# Shaping a nanobody against a PIN domain

The surface this nanobody covers is built from helices and nearby loops, with hydrophobic patches set among several aspartates and an arginine. It belongs to a PIN domain-containing protein from the Patescibacteria group.

Target sequence: MRIFVDSDVVVSSFLSQLGAAHFLLSITSIQIFISSLSKKGLETVIKRLGIGSDMLTTLIKNNLEVAILSESLSEIKESFKQYVLDENDAHILAGAKAAKANFLITYNVKDFKIEKIKQDLGILALTPGNFLQYLRSIE

Starting nanobody: QLQLVESGGGLVQAGGSMRLSCAASGSFSSYLDGWHRQAPGKQRELVAAIHTGDTKYDDSVKGRFTISRDNTKNTVYLQMNSLKVEDTAVYYCARINLNPPINRDYWGQGTQVTVSS

Folding the sequences together gives this model.
Amino acid sequence: MRIFVDSDVVVSSFLSQLGAAHFLLSITSIQIFISSLSKKGLETVIKRLGIGSDMLTTLIKNNLEVAILSESLSEIKESFKQYVLDENDAHILAGAKAAKANFLITYNVKDFKIEKIKQDLGILALTPGNFLQYLRSIE
Amino acid sequence: QLQLVESGGGLVQAGGSMRLSCAASGSFSSYLDGWHRQAPGKQRELVAAIHTGDTKYDDSVKGRFTISRDNTKNTVYLQMNSLKVEDTAVYYCARINLNPPINRDYWGQGTQVTVSS
């Protein structure tokens, strides 16, 4: 099972050790992806929040895989803008597709055109909590 | 266009309480809301942050300050209890867009909090 996580999920996992995001990113039986673009953005955000850079490095090393996005930002927007309400979110879908993800995990599900994403890409967009409920339902 | 407006600052005696509010105007929503403060001659520092109910506090305010969000009013609050003179600063609300490449910070104008002994 392959999942792609939005940057808001990664940041939330650093804010709380008791939340769904933290628990989700600790699961070792699934492949959890971020993109190379998301990684660069996260490095910037954690500095602003006073979160140690070693926390992100350790999380990536132990729990995440990085899907490489080599296209320009404008190429990504042109290819993926149809799936999002704001074209600045298009890179999230590009990352999920590059990771060959079955699921996109985000707190901002409403920002995505979920039926079109499911039909065209075969990707299910869920919140961390809803994804954890899904995992329990298939045990 | 996102605008952030702080309110609720002022003068308070040590041991007292105060509540700051940060109302957003415009059509944007942010992923991460926070309060920062800057004392005279010091760098701006994070006080508290909230995202989807997950919170982080600076160690100097843990147990005394509480950040909360009212999604229906698009407003973030900082409840400050057991105030100390060291809490005297200009307090800024901030919103950080977590989606690269637009990791843009939005800042309020700031509100003065003064704690007298």
């Amino acid at each position: 099972m392959r999942i792609f996580v939005d940057s808001d999920v990664v940041v939330s996992s650093f804010l709380s050790q008791l939340g769904a995001a933290h628990f989700l990113l600790s699961i070792t039986s699934i492949q959890i992806f971020i993109s190379s673009l998301s990684k660069k953005g996260l490095e910037t955000v954690i500095k602003r929040l006073g979160i140690g850079s070693d926390m992100l490095t350790t999380l990536i090393k132990n729990n995440l895989e990085v899907a490489i996005l080599s296209e320009s930002l404008s190429e990504i927007k042109e290819s993926f803008k149809q799936y999002v309400l704001d074209e600045n979110d298009a890179h999230i879908l590009a990352g999920a597709k590059a990771a060959k993800a079955n699921f996109l995990i985000t707190y901002n599900v409403k920002d995505f055109k979920i039926e079109k994403i499911k039909q065209d890409l075969g990707i299910l967009a869920l919140t961390p909590g809803n994804f954890l409920q899904y995992l329990r339902s298939i045990e | 266009q996102l605008q952030l407006v702080e309110s609720g600052g002022g003068l308070v005696q040590a041991g007292g309480s105060m509540r700051l509010s940060c109302a957003a105007s415009g059509s944007f929503s942010s992923y991460l809301d926070g309060w920062h403060r800057q004392a005279p001659g010091k760098q701006r520092e994070l006080v508290a942050a909230i995202h989807t109910g997950d919170t982080k506090y600076d160690d100097s305010v843990k147990g005394r300050f509480t950040i909360s969000r009212d999604n229906t009013k698009n407003t973030v609050y900082l409840q400050m209890n057991s105030l100390k003179v060291e809490d005297t600063a200009v307090y800024y609300c901030a919103r950080i867009n977590l989606n690269p490449p637009i990791n843009r910070d939005y800042w309020g104008q700031g509100t003065q909090v003064t704690v007298s002994s």

Nothing here is measured: structures and binding effects alike are computed. Numbering runs sequentially along each chain, without an antibody scheme. Every mutation is in the binder, and each design is compared with the template, the best design so far.

## 1. What does Y31->F + T52->I do?

In CDR1, Y31 has no lasting contact with the target; in CDR2, T52 rests against target Y107. Predicted affinity holds steady. F31 stays unengaged and I52 still meets Y107, so neither hydroxyl seems essential.

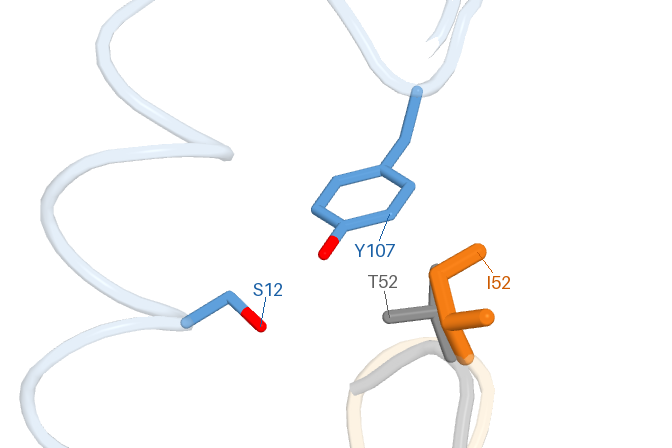
T52->I near target S12 and Y107, with the old side chain gray, the new one orange and target residues blue. Dashes in these pictures mark polar contacts in a single prediction; the discussion ignores those that don't recur across predictions.

## 2. How does K56->L + N103->V fare?

CDR2's K56 lies against target L15 and I51, while CDR3's N103 makes a backbone hydrogen bond to target R48. Predicted affinity is about the same. L56 keeps both partners, and V103 moves onto target G41, T44 and V45. Neighboring CDR3 residues lose contacts, possibly offsetting that packing.

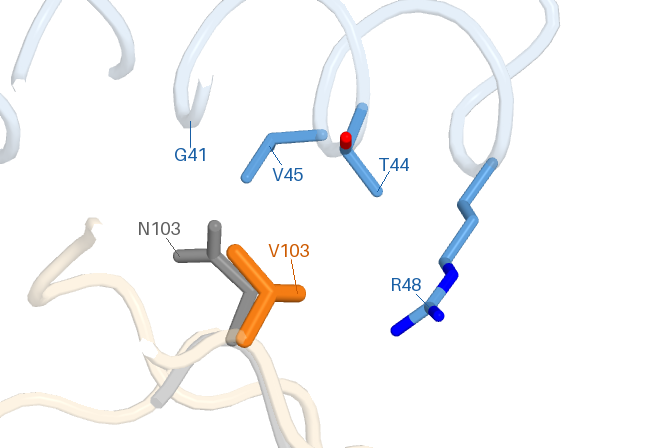
N103->V beside target G41, T44, V45 and R48.

## 3. Does D105->E make a difference?

D105 in CDR3 forms a salt bridge with target R48. Predicted affinity rises, and this becomes the template. E105 keeps the bridge, while binder S30 gains a hydrogen bond to target N108 and binder N103 reaches target G41. Glutamate's extra methylene may let the charges pair while the loops settle more comfortably.

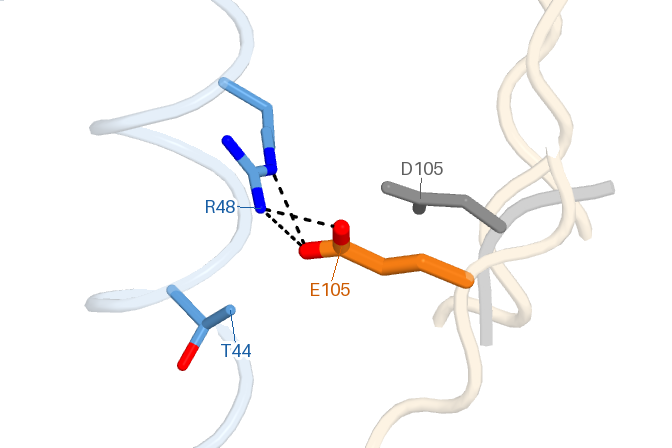
D105->E with target T44 and R48.

## 4. What comes of S29->T?

CDR1's S29 hydrogen-bonds to target D89, makes a backbone hydrogen bond to N108 and touches D111. There is no real shift in predicted affinity. T29 keeps everything but the D89 bond, suggesting that this bond is dispensable.

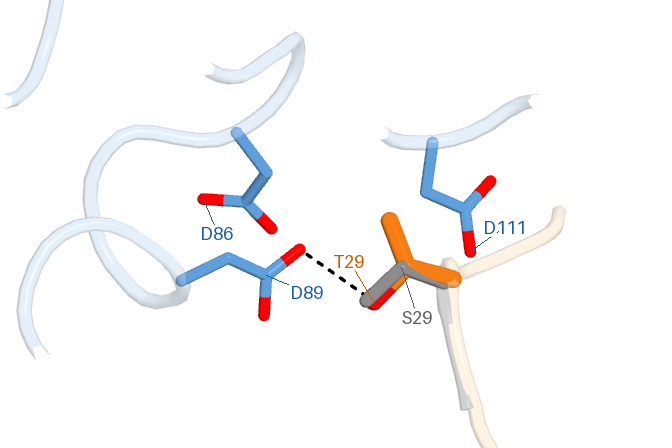
S29->T among target D86, D89 and D111.

## 5. What about T52->S + I102->T?

T52 sits against target Y107, and CDR3's I102 has no consistent partner in this template. The pair raises predicted affinity and is carried forward. S52 still meets Y107 and T102 remains free, but binder L32 now touches target V11, and binder N99 hydrogen-bonds to target H91. Smaller side chains may ease the fit, though neither mutation can be credited alone.

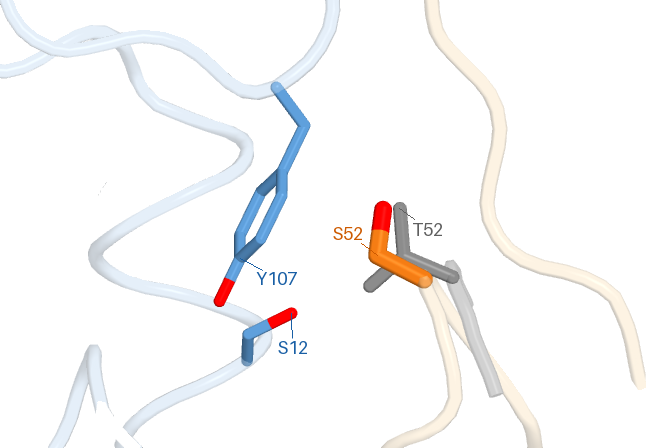
T52->S next to target S12 and Y107.

## 6. Does S30->N change anything?

S30 in CDR1 only grazes target D8 and N108. Predicted affinity stays level. The longer N30 also brushes target D6, but its contacts are probably too slight to matter.

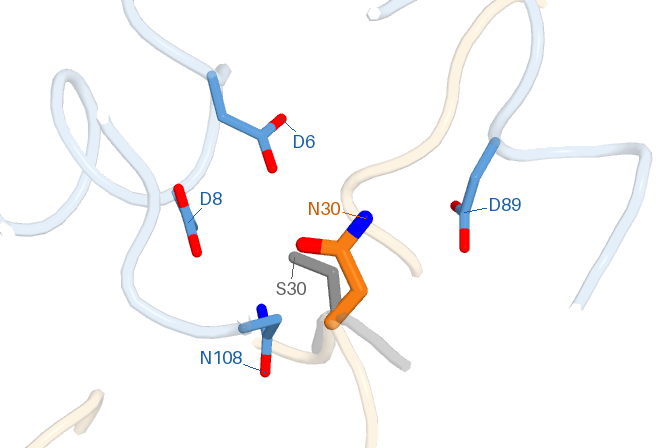
S30->N with target D6, D8, D89 and N108.

## 7. How does S30->T + I96->V compare?

S30 skims target D8 and N108, and CDR3's I96 leans on target R48. The design matches the template in predicted affinity. T30 hydrogen-bonds to N108 and V96 shifts to target V45 and L49, while binder framework residue L46 loses L49. This looks like an even trade.

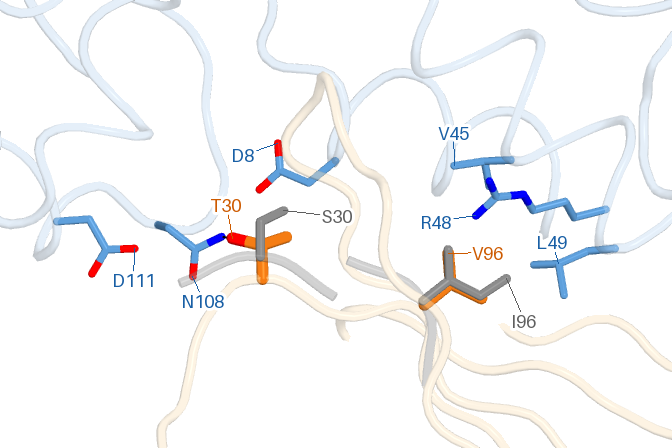
S30->T + I96->V with target D8, V45, R48, L49, N108 and D111.

## 8. What happens with S29->F?

S29 has hydrogen bonds to target D89 and N108 and lies against D111. Predicted affinity hardly moves. The aromatic ring gives up those contacts and rests on target D86, suggesting a tolerant position.

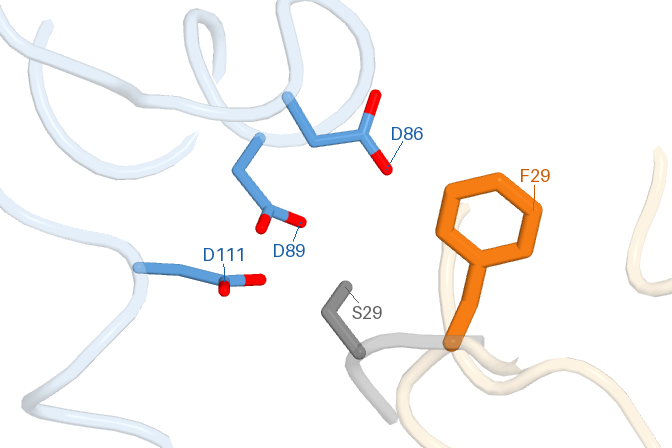
S29->F near target D86, D89 and D111.

## 9. What is the effect of L32->Y?

CDR1's L32 contacts the hydrophobic target residues V11 and L49. The swap leaves predicted affinity about where it was. Y32 covers target V45 and L49, and other binder residues add contacts, but binder L98 loses target D8 and V11. The larger ring seems merely to redistribute the packing.

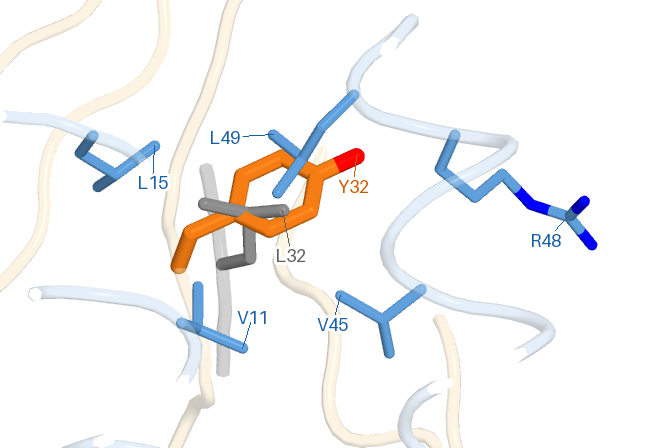
L32->Y among target V11, L15, V45, R48 and L49.

## 10. What does S30->N + L32->V + T55->A + P101->V do?

S30 lightly touches target D8 and N108, as CDR2's T55 does target L15 and S16. L32 meets target V11 and L49, and CDR3's P101 meets target L73. Predicted affinity rises, and all four mutations enter the template.

N30 hydrogen-bonds to N108, V32 keeps L49, A55 stays peripheral, and V101 settles against target N88 and H91. Replacing proline may free the loop to seat a branched side chain there. The cause is not isolated, however, and S30->N alone was neutral.

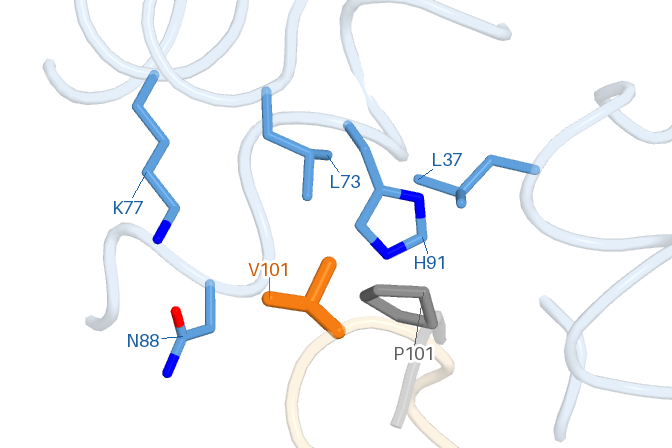
P101->V with target L37, L73, K77, N88 and H91.

## 11. Where does A55->T + K56->R lead?

A55 brushes target L15 and S16, while K56 lies along target L15 and I51. Predicted affinity is essentially unchanged. T55 remains marginal, and R56 keeps the packing while adding a hydrogen bond to the backbone of target F14. Such a bond may gain little over the bonds to water it replaces.

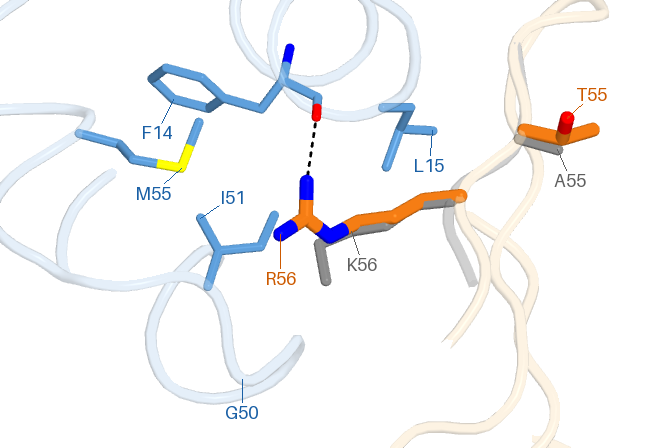
A55->T + K56->R near target F14, L15, G50, I51 and M55.

## 12. How does S29->F + S52->L + D54->N + N99->R fare?

S29 hydrogen-bonds to target D111, S52 touches target Y107, and CDR2's D54 contacts target S12 and S16. CDR3's N99 hydrogen-bonds to target D89, H91 and the backbone of N88. Predicted affinity falls, so the template stands.

F29 makes only glancing contact, L52 keeps Y107, and N54 meets target L15 and S16. R99 forms salt bridges with target D6, D89 and D111, but neighboring binder P100 leaves target L37 and H91. Arginine's bulk may displace the loop despite its complementary charge, though any of the four mutations could contribute.

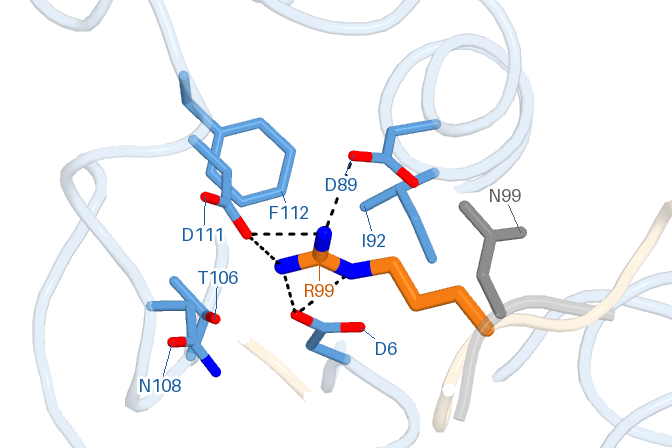
N99->R amid target D6, D89, I92, D111 and F112.

## 13. What follows from K56->V + P100->Y?

K56 contacts target L15 and I51, and CDR3's P100 nestles against target L37 and H91. Predicted affinity falls sharply, and the pair is dropped. V56 reaches only L15, while Y100 lies on target L37, K40 and G41, away from H91. Lost reach at 56, a bulkier and less constrained residue at 100, or both could be responsible.

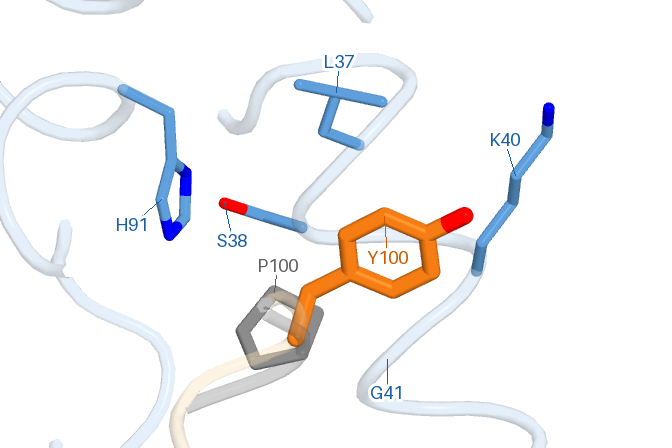
P100->Y beside target L37, S38, K40, G41 and H91.

## 14. Does R104->G matter?

R104 in CDR3 has no stable partner on the target. Removing its side chain has little effect on predicted affinity. G104 just grazes target R48, consistent with a position that contributes little directly.

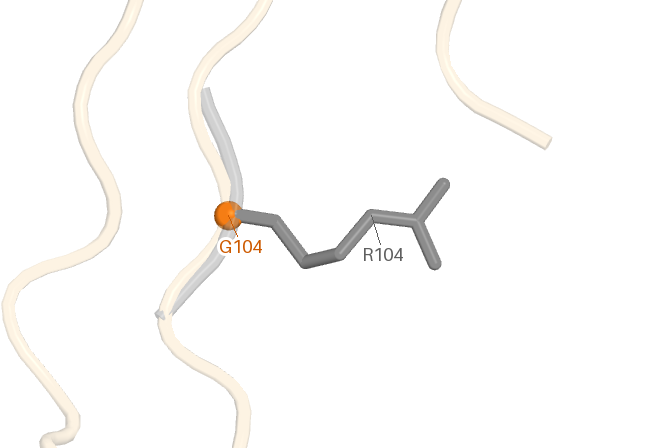
R104->G, with no target residue close enough to draw.

## 15. What does N99->K bring?

N99 hydrogen-bonds to target D89, H91 and the N88 backbone. The result is a large fall in predicted affinity, and asparagine stays. K99 exchanges those bonds for salt bridges with target D86 and D89. As with arginine, a long, charged side chain seems a poor substitute for a compact amide that both donates and accepts hydrogen bonds.

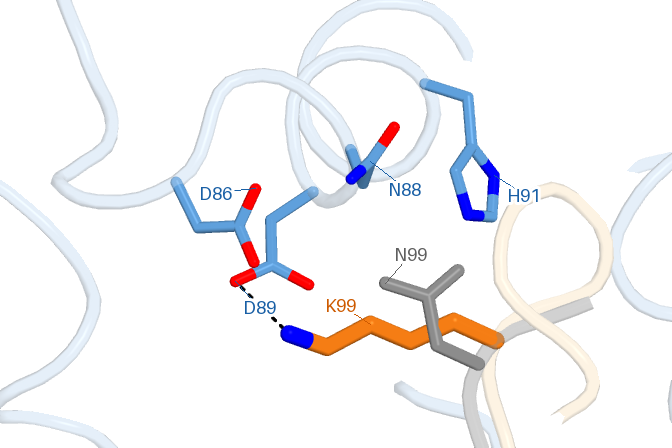
N99->K with target D86, N88, D89 and H91.

## 16. How about T102->L + N103->Q?

T102 skims target N88, and N103 hydrogen-bonds to target R48. Predicted affinity remains comparable. L102 sits more firmly on N88 while Q103 loses regular contact, so the effects may cancel or both be small.

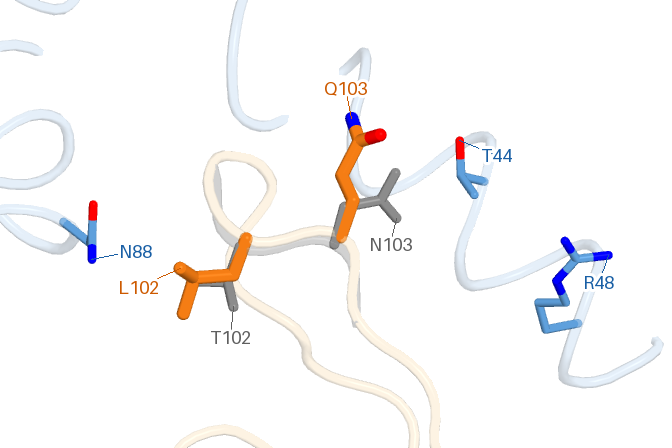
T102->L + N103->Q near target T44, R48 and N88.

## 17. What happens with N103->P?

The template's N103 still hydrogen-bonds to target R48. With proline, predicted affinity rises, and the mutation is kept. P103 gives up that bond and lies against G41 and V45 on a target helix. Valine reached this patch without a gain in an earlier, paired design, so proline's restraint of the backbone may matter beyond the hydrophobic contact.

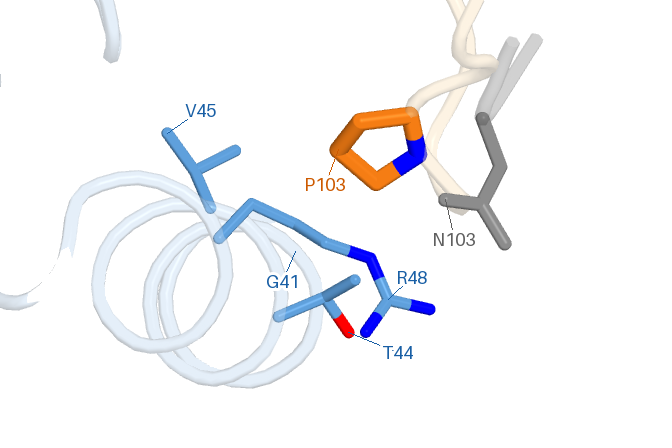
N103->P beside target G41, T44, V45 and R48.

## What this target wants

Design 17 is the best overall, with predicted affinity far above the start and a confidently modelled interface. It carries S30->N + L32->V + T52->S + T55->A + P101->V + I102->T + N103->P + D105->E.

Final nanobody: QLQLVESGGGLVQAGGSMRLSCAASGSFSNYVDGWHRQAPGKQRELVAAIHSGDAKYDDSVKGRFTISRDNTKNTVYLQMNSLKVEDTAVYYCARINLNPVTPREYWGQGTQVTVSS

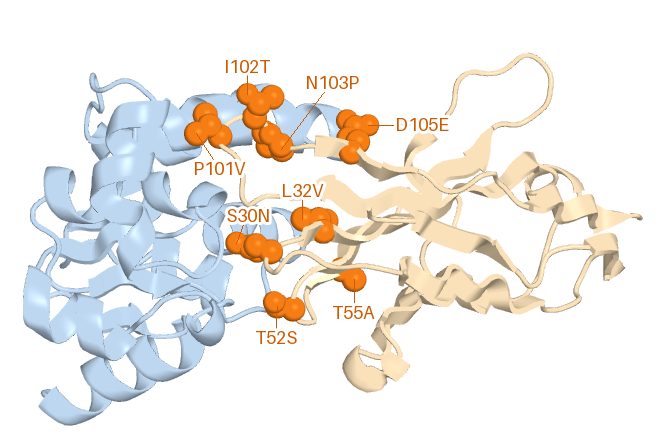
The final complex, with the target pale blue, the binder pale orange and mutated side chains as orange spheres.

The predictions favor a closely fitted CDR3. Single mutations give the clearest evidence: glutamate at binder position 105 to pair with target R48, proline at 103 against target G41 and V45, and asparagine retained at 99 to engage target D89 and H91. Around them, binder I96, L98, P100 and V101 supply nonpolar packing, with V101 finally resting on target L37, L73 and H91.

Preferences elsewhere are less certain. Polar binder residues S29, N30, H51 and S52 face target D8, Y107, N108 and D111, and binder D54 meets target S12 and S16. Hydrophobic binder V32 and L46 cover target L49, while position 56 appears to suit side chains long enough to span target L15 and I51.

The predictions argue against long, positive side chains at 99, however inviting the nearby aspartates look, and against combining valine at 56 with tyrosine at 100. Extra contacts alone often leave predicted affinity unchanged, so weigh each against what the rest of the binder gives up.